Nanobody variants against a bacterial HD domain-containing protein

A methionine, greasy and flexible, sat on a helix among the small hydrophobic residues, histidines and other polar side chains that made up the site. The target was a bacterial HD domain-containing protein, and the binder was a nanobody (VHH). Nothing was measured here: all structures and outcomes came from computational prediction.

Target sequence: MTINDWQHRFDVWIRHHFNHADAAHDVSHFRRVWKTAQTLMQGQQVDALVILTACYFHDIVSLPKNHPQRHLSSVMAAQKTADVLGKDFPDYPQNAIPAVCHAIEAHSFSAGIAAQTLEAKIVQDADRLESLGAIGLARVFAVSGSLGVALFDGDDPFAAQRELDDRAYALDHFRCKLLKLPATMQTEKGRELARSNADFLVHYMAKLSAELQGDFQHIDDDVLRRFGSYAL

Starting nanobody: EVQLVESGGGLVQPGGSLTLSCAASGFTFTPSLMAWYRQAPGKKRELVAGILAIGYAFKMDSVKGRFTISRDNAKNSVYLQMNSLRAEDTAVYYCAAFDLDGDSATAYWGQGTLVTVSS

Structure prediction before any mutation:
């Protein structure tokens, strides 16, 4: 059975069991993470089936933000994946399941489990790239809107005279977390892509800054200098 | 009714070893995830190690290389082998099992067993 055959079977399974997922966990997210992981895998000696499986199943358990055991979401996703593979995919290579479980449980920082394999590092990097670039831009405002968080502080959008607070302002989340993500990447290619896509977010900030001053033709070069490459 | 009973705690010198045991009963199925947590005085309960029914084990970096978790499904038991113990490992150790029946996770806790590492 080919990787494409496995991908199709996982895609069908996710669609049947995730039709009720919120917009952040729809099947297109898992497909994008897998496409990104394929880019990170090039030139590497890795188990593609392990990576594919982890990409599709890493978020099948997601506990609410205020749940006392939220830090176990990725561990519980790993366990549910093992159960699903045993029940619904009896032809799945059983010797691959421990590596899949590790990649899934290590993908989340809140679990406190370091990625120990190149497969797990690739899955982690591919998933984090979803927070950057054009996709990341759309996701940060969509999630903030669902939580009732304001777009930005209309009086001080870039926090020149205040502390950052991404619970109050969506734009603050760029500097609180997103622009720090390139430094957290586990693979060289993942860091390279994360830098490029974080720079996109800084350009968005520079454009926004100019528009807030009434200039719809240009960008704010000071914002580019202040927050360029790795959120300096 | 689900019950978790820990044993094997005690007083040990730094560098020493202990084996903790947890017997689980009252599940209508084999628990999918079992774990050890610990709580030092004045601190929050923290995860130490866990093990899936398929035998996949994981542990926190703070105990890597020193602690080993294992499971005997036939006896419905989970074990924590603790080696090279340090003063900072002093805590009450709790066995936990998790119900993943498609809903919010439900945790089942034992009463705990005290481990004291002191010279």
């Amino acid at each position: 059975m080919t990787i494409n055959d496995w991908q199709h079977r996982f895609d069908v399974w996710i669609r049947h069991h995730f039709n009720h997922a919120d917009a952040a966990h729809d099947v297109s997210h898992f497909r994008r993470v897998w496409k990104t992981a394929q880019t990170l895998m090039q030139g590497q000696q890795v188990d593609a089936l392990v990576i594919l499986t982890a990409c599709y199943f890493h978020d099948i358990v997601s506990l609410p933000k205020n749940h006392p055991q939220r830090h176990l979401s990725s561990v519980m996703a790993a366990q549910k994946t093992a159960d699903v593979l045993g029940k619904d995919f009896p032809d799945y290579p059983q010797n691959a399941i421990p590596a899949v479980c590790h990649a899934i449980e290590a993908h989340s920082f809140s679990a406190g489990i370091a990625a120990q394999t190149l497969e797990a590092k690739i899955v982690q990097d591919a998933d984090r790239l979803e927070s950057l670039g054009a996709i990341g831009l759309a996701r940060v405002f969509a999630v903030s809107g669902s939580l009732g968080v304001a777009l930005f502080d209309g009086d001080d959008p870039f926090a020149a005279q205040r502390e950052l607070d991404d619970r109050a302002y969506a734009l603050d989340h760029f500097r609180c977390k997103l622009l720090k993500l390139p430094a957290t990447m586990q693979t060289e290619k993942g860091r390279e892509l994360a830098r490029s896509n974080a720079d996109f977010l800084v350009h968005y900030m520079a454009k926004l800054s100019a528009e807030l001053q009434g200039d719809f033709q240009h960008i704010d070069d000071d914002v580019l200098r202040r927050f360029g490459s790795y959120a300096l | 009714e689900v019950q978790l009973v820990e044993s094997g705690g005690g007083l040990v010198q730094p560098g020493g070893s202990l084996t903790l045991s947890c017997a689980a009963s009252g599940f209508t199925f084999t628990p999918s995830l079992m774990a050890w947590y610990r709580q030092a005085p004045g601190k929050k309960r923290e995860l130490v190690a866990g093990i899936l029914a398929i035998g996949y084990a994981f542990k926190m970096d703070s105990v890597k290389g020193r602690f080993t978790i294992s499971r005997d499904n036939a006896k419905n038991s989970v074990y924590l082998q603790m080696n090279s113990l340090r003063a900072e490992d002093t805590a009450v150790y709790y066995c936990a099992a998790f119900d993943l029946d498609g809903d919010s996770a439900t945790a089942y806790w034992g009463q705990g067993t005290l481990v004291t590492v002191s010279s």

Residues are numbered sequentially along each chain, without an antibody numbering scheme. Each round made one or more replacements in the parent, meaning the best design up to that point.

1. The first replacement was A107→D, in the binder's CDR3. The starting design had no reliably modelled position on the target, so the alanine had no assignable contacts. The variant scored below the parent and was dropped. It could not be placed reliably either, which left the result unexplained.

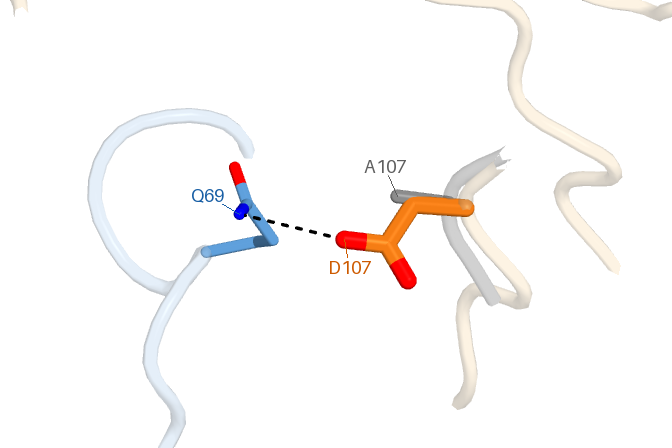
Binder replacement A107→D is shown with target Q69, with the old side chain gray, the new one orange and the target residue blue. Only one of the repeated predictions is pictured each time, with dashes for its possible hydrogen bonds; only those that persist from model to model count as bonds in the text.

2. L100→Q exchanged a CDR3 leucine, whose partners were likewise unknown, for a polar amide. Computed binding went down, and the leucine stayed. Losing hydrophobic surface may have mattered, but there was no dependable complex to check this against.

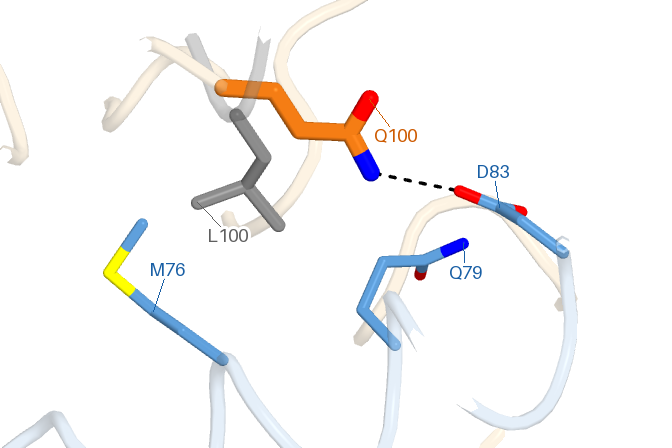
Binder replacement L100→Q is shown with target M76, Q79 and D83.

3. F58→H in CDR2 and A105→Q in CDR3 put more polar side chains at two positions with no established contacts. The pair was predicted to be harmful and was discarded. The binder's placement remained uncertain, and neither replacement could be blamed individually.

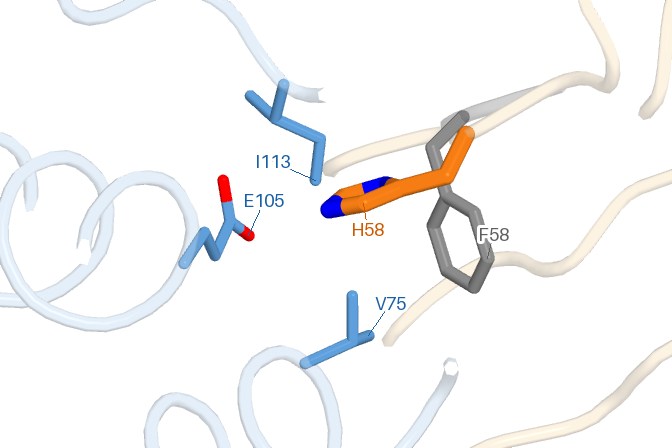
Binder replacement F58→H is shown with target V75, E105 and I113, with the old binder superimposed on the new pose.

4. A105→V gave the same CDR3 alanine, still without known partners, a branched hydrophobic side chain. This variant scored far above the parent and took its place. The complex was now modelled with confidence, and V105 rested against target L63 and M76. Valine's extra methyl groups probably reached a nonpolar patch that alanine was too short to cover and that glutamine would have suited poorly.

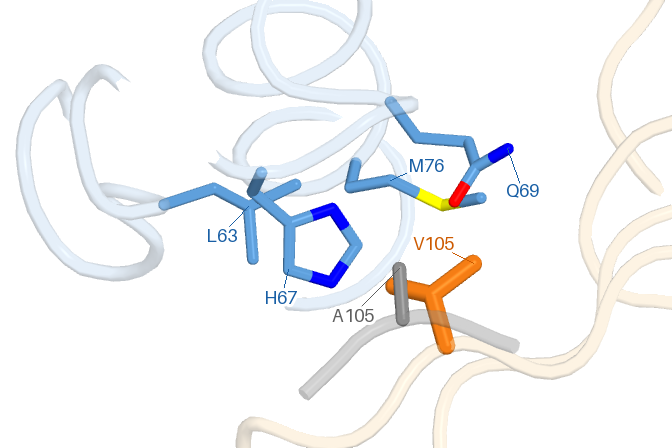
Binder replacement A105→V is shown with target L63, H67, Q69 and M76.

5. I54→H changed a CDR2 isoleucine that lay against target A82. Computed binding fell steeply, so the parent was retained. The variant had no trustworthy pose. An alanine side chain offers only a methyl group, so a polar ring was probably a poor substitute for the hydrocarbon that had covered it.

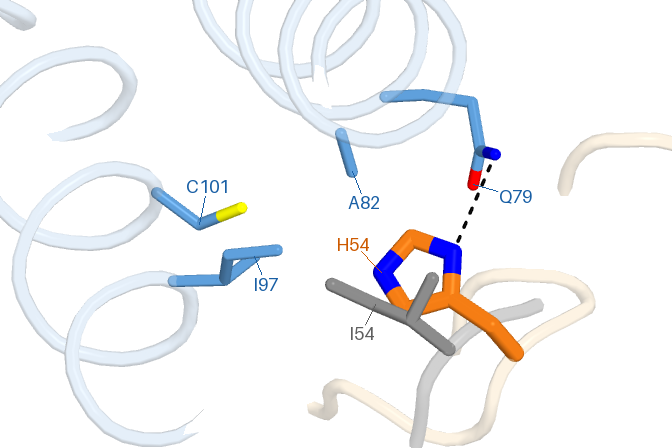
Binder replacement I54→H is shown with target Q79, A82, I97 and C101.

6. I54→E put a negative charge at the same position facing target A82. The variant was predicted to bind worse and was set aside. E54 only grazed target Q79, A82 and C101. Elsewhere, binder V105 gained contact with target Q69, but binder Y37 and F98 lost their packing against target H71 and M76, respectively. Together with round 5, this suggested that position 54 needed a nonpolar side chain.

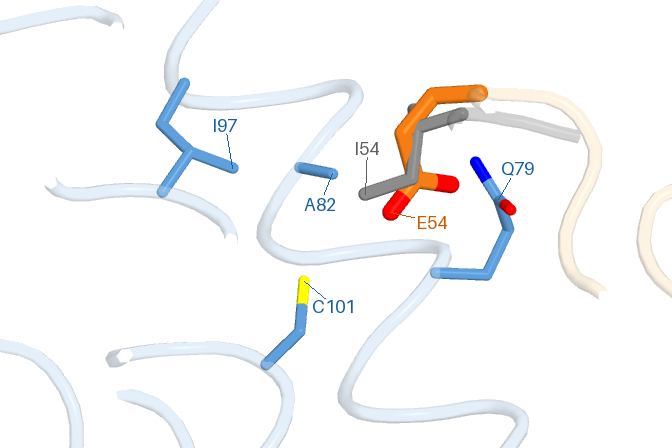
Binder replacement I54→E is shown with target Q79, A82, I97 and C101.

7. A53→S and Y56→H were made together in CDR2. A53 had a backbone hydrogen bond to target Q79, while Y56 lay against target P98, H102 and E105 and hydrogen-bonded to the latter two. The combination was predicted to be helpful and became the parent. S53 kept the backbone bond and added a side-chain bond to Q79. H56 contacted target C101, H102 and E105, keeping the bond to E105, and binder V105 picked up target Q69. The serine hydroxyl was a plausible source of the gain, although it was not tested alone.

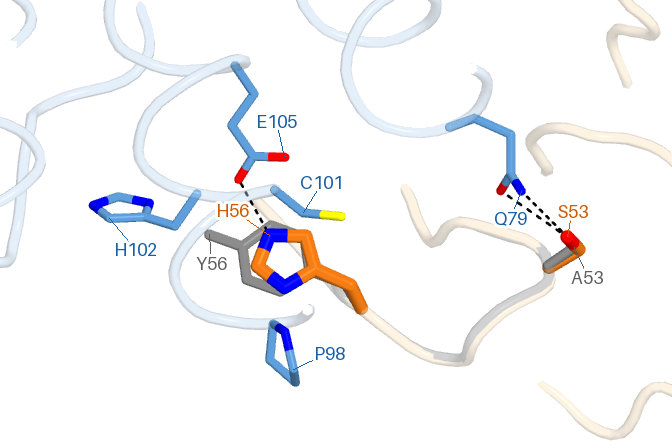
Binder replacements Y56→H and A53→S are shown with target Q79, P98, C101, H102 and E105.

8. This round combined L33→G in CDR1 with L100→F and A107→P in CDR3. L33 had nestled against target L72, V75 and M76, and L100 against target V61, M76 and K80, while A107 only brushed target Q69. The variant scored far below the parent and was dropped. It could no longer be placed confidently. Glycine removed a side chain from a hydrophobic patch, phenylalanine added bulk and proline constrained the loop, and any of these could have been responsible.

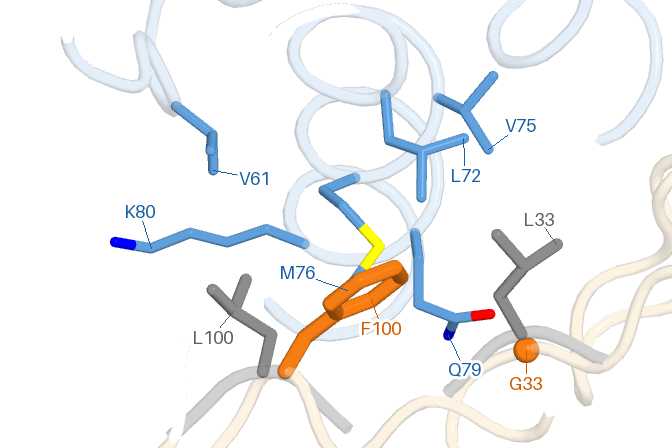
Binder replacements L100→F and L33→G are shown with target V61, L72, V75, M76, Q79 and K80, with the variant superimposed on the parent's pose.

9. F58→Y added a hydroxyl to a ring that contacted target V75, E105 and I113, and L100→V shortened the leucine touching target V61, M76 and K80. Predicted binding was much worse, and neither was kept. Y58 had the same neighbours as before, whereas V100 reached only M76. The lost reach seemed the simpler explanation, but a cost of burying the new hydroxyl could not be excluded.

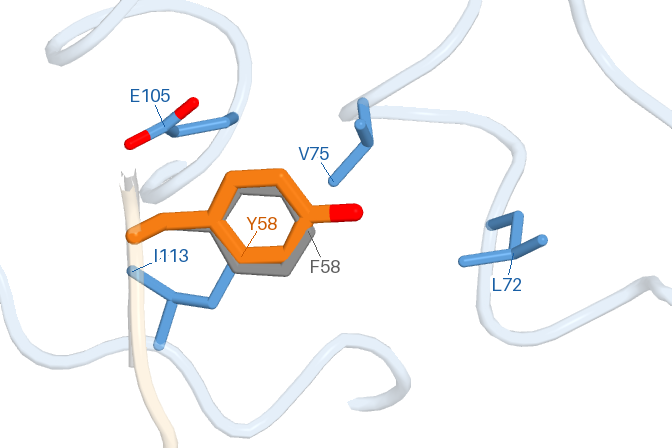
Binder replacement F58→Y is shown with target L72, V75, E105 and I113.

10. L52→H, I54→F and H56→Y all fell in CDR2. On the target, L52 had touched A78 and Q79, I54 had touched A82, and H56 had touched C101, H102 and E105. Computed binding was essentially unchanged, and the parent stayed. H52 contacted target V75 and Q79 and hydrogen-bonded to Q79 and E105. F54 spread over target Q79, A82 and C101, while Y56 met target P98, C101 and H102 without bonding to E105. Binder S32 also settled against Q79 and binder D103 formed a salt bridge with target K80, but binder S53 lost its backbone bond. The gains and losses may have cancelled.

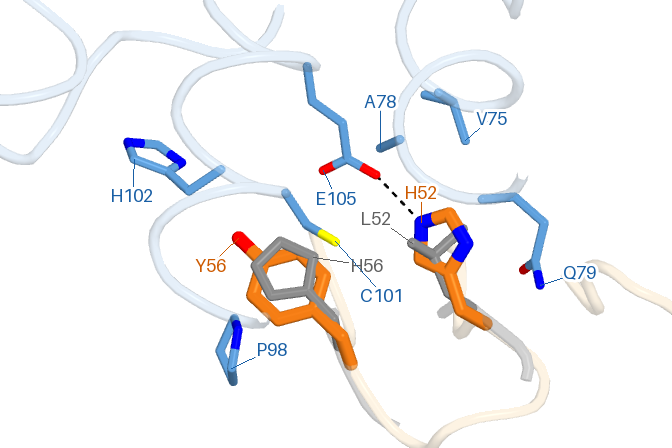
Binder replacements H56→Y and L52→H are shown with target V75, A78, Q79, P98, C101, H102 and E105.

11. H56→Y came next with S32→D in CDR1 and F58→L. S32 had only skimmed target M76 and Q79, H56 had lain against target C101, H102 and E105, and F58 against target V75, E105 and I113. Computed binding went up, and all three were carried forward. D32 pressed against M76 and Q79, despite the nearby negative charge of target D83. Y56 added target P98 to the histidine's contacts and hydrogen-bonded to E105 and the backbone of H102, while L58 kept V75 and I113. Binder K59 gained contact with H102 and a backbone hydrogen bond to E105, though binder L100 left M76. The smaller leucine may have let CDR2 settle around E105, but no single replacement could be credited.

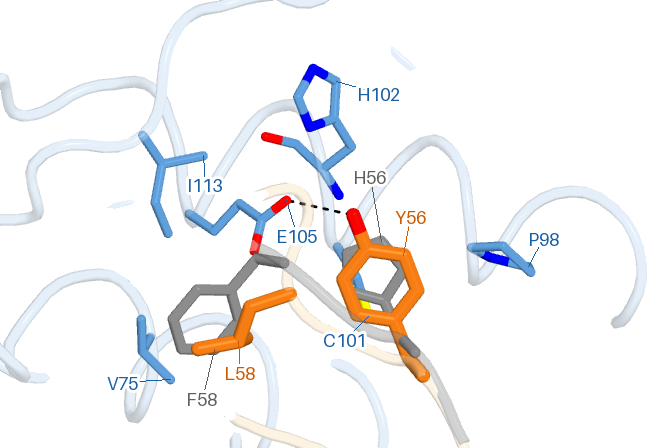
Binder replacements H56→Y and F58→L are shown with target V75, P98, C101, H102, E105 and I113.

12. The replacements here were D32→N, L52→D and L58→N. D32 had contacted target M76 and Q79, L52 target A78 and Q79, and L58 target V75 and I113. The set was predicted to be very harmful and was rejected. No reliable complex emerged. Placing polar groups against nonpolar A78, V75 and I113 probably cost more than any relief of repulsion from target D83 could repay.

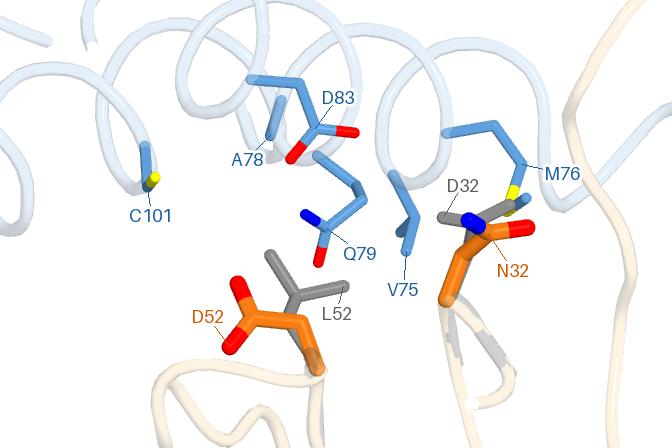
Binder replacements L52→D and D32→N are shown with target V75, M76, A78, Q79, D83 and C101, with the variant superimposed on the parent's pose.

13. K59→Y replaced a CDR2 lysine that lay along target H102 and Q116 and made backbone hydrogen bonds to target E105 and Q116. The variant was predicted to bind far worse, so the lysine remained. Y59 made only glancing contact with target I113. Binder M60 lost its packing against I113, and binder V105 came away from target Q69 and M76. Losses as distant as CDR3 suggested that the rigid ring had shifted the whole binder.

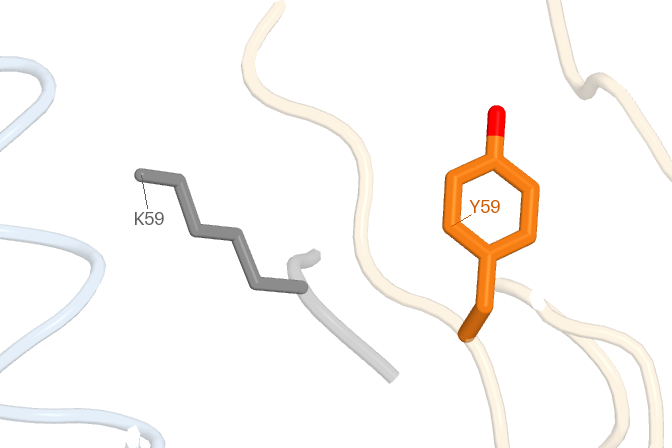
Binder replacement K59→Y is shown with the old binder superimposed on the new pose and no target residue near enough to draw.

14. S53→Y, I54→T and K59→A altered the serine bonded to target Q79, the isoleucine on target A82 and the lysine beside target H102, E105 and Q116. Computed binding dropped sharply, and the parent stood. The pose was too uncertain to interpret. Crowding at 53, polarity at 54 and lost packing at 59 were all possible causes.

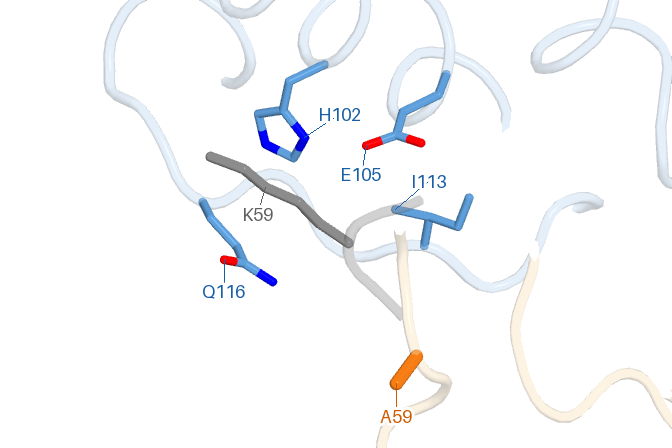
Binder replacement K59→A is shown with target H102, E105, I113 and Q116, with the variant superimposed on the parent's pose.

The best design overall came from round 11. It carried S32→D, A53→S, F58→L and A105→V, with position 56 back at its original tyrosine. It scored far above the start and had a confidently predicted interface.

Final sequence: EVQLVESGGGLVQPGGSLTLSCAASGFTFTPDLMAWYRQAPGKKRELVAGILSIGYALKMDSVKGRFTISRDNAKNSVYLQMNSLRAEDTAVYYCAAFDLDGDSVTAYWGQGTLVTVSS

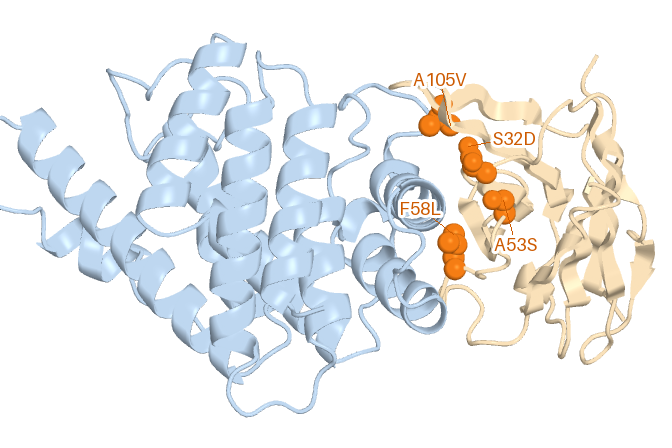
The final complex is shown with the target pale blue, the binder pale orange and the side chains that differ from the start as orange spheres.

The predictions favored a binder that covered this target's nonpolar surface with aliphatic side chains. The clearest evidence came from single replacements, which supported binder V105 against target L63 and M76, and binder I54 against target A82. Binder L33 on target L72, V75 and M76, L52 on target A78, L58 on target V75 and I113, and L100 on target V61 and K80 fitted the same pattern, though they were mostly tested in combinations.

At the target's polar residues, the favored design had a small hydrogen-bonding side chain at 53 for Q79, a hydrogen-bonding ring at 56 for H102 and E105, and a flexible lysine at 59 along H102 and Q116. The predictions argued against polar side chains at 54 or 100 and tyrosine at 59, and less directly against shrinking 33 or 100 or making 58 more polar. New hydrogen bonds and salt bridges did not always raise computed binding, so they had to be weighed against the contacts given up.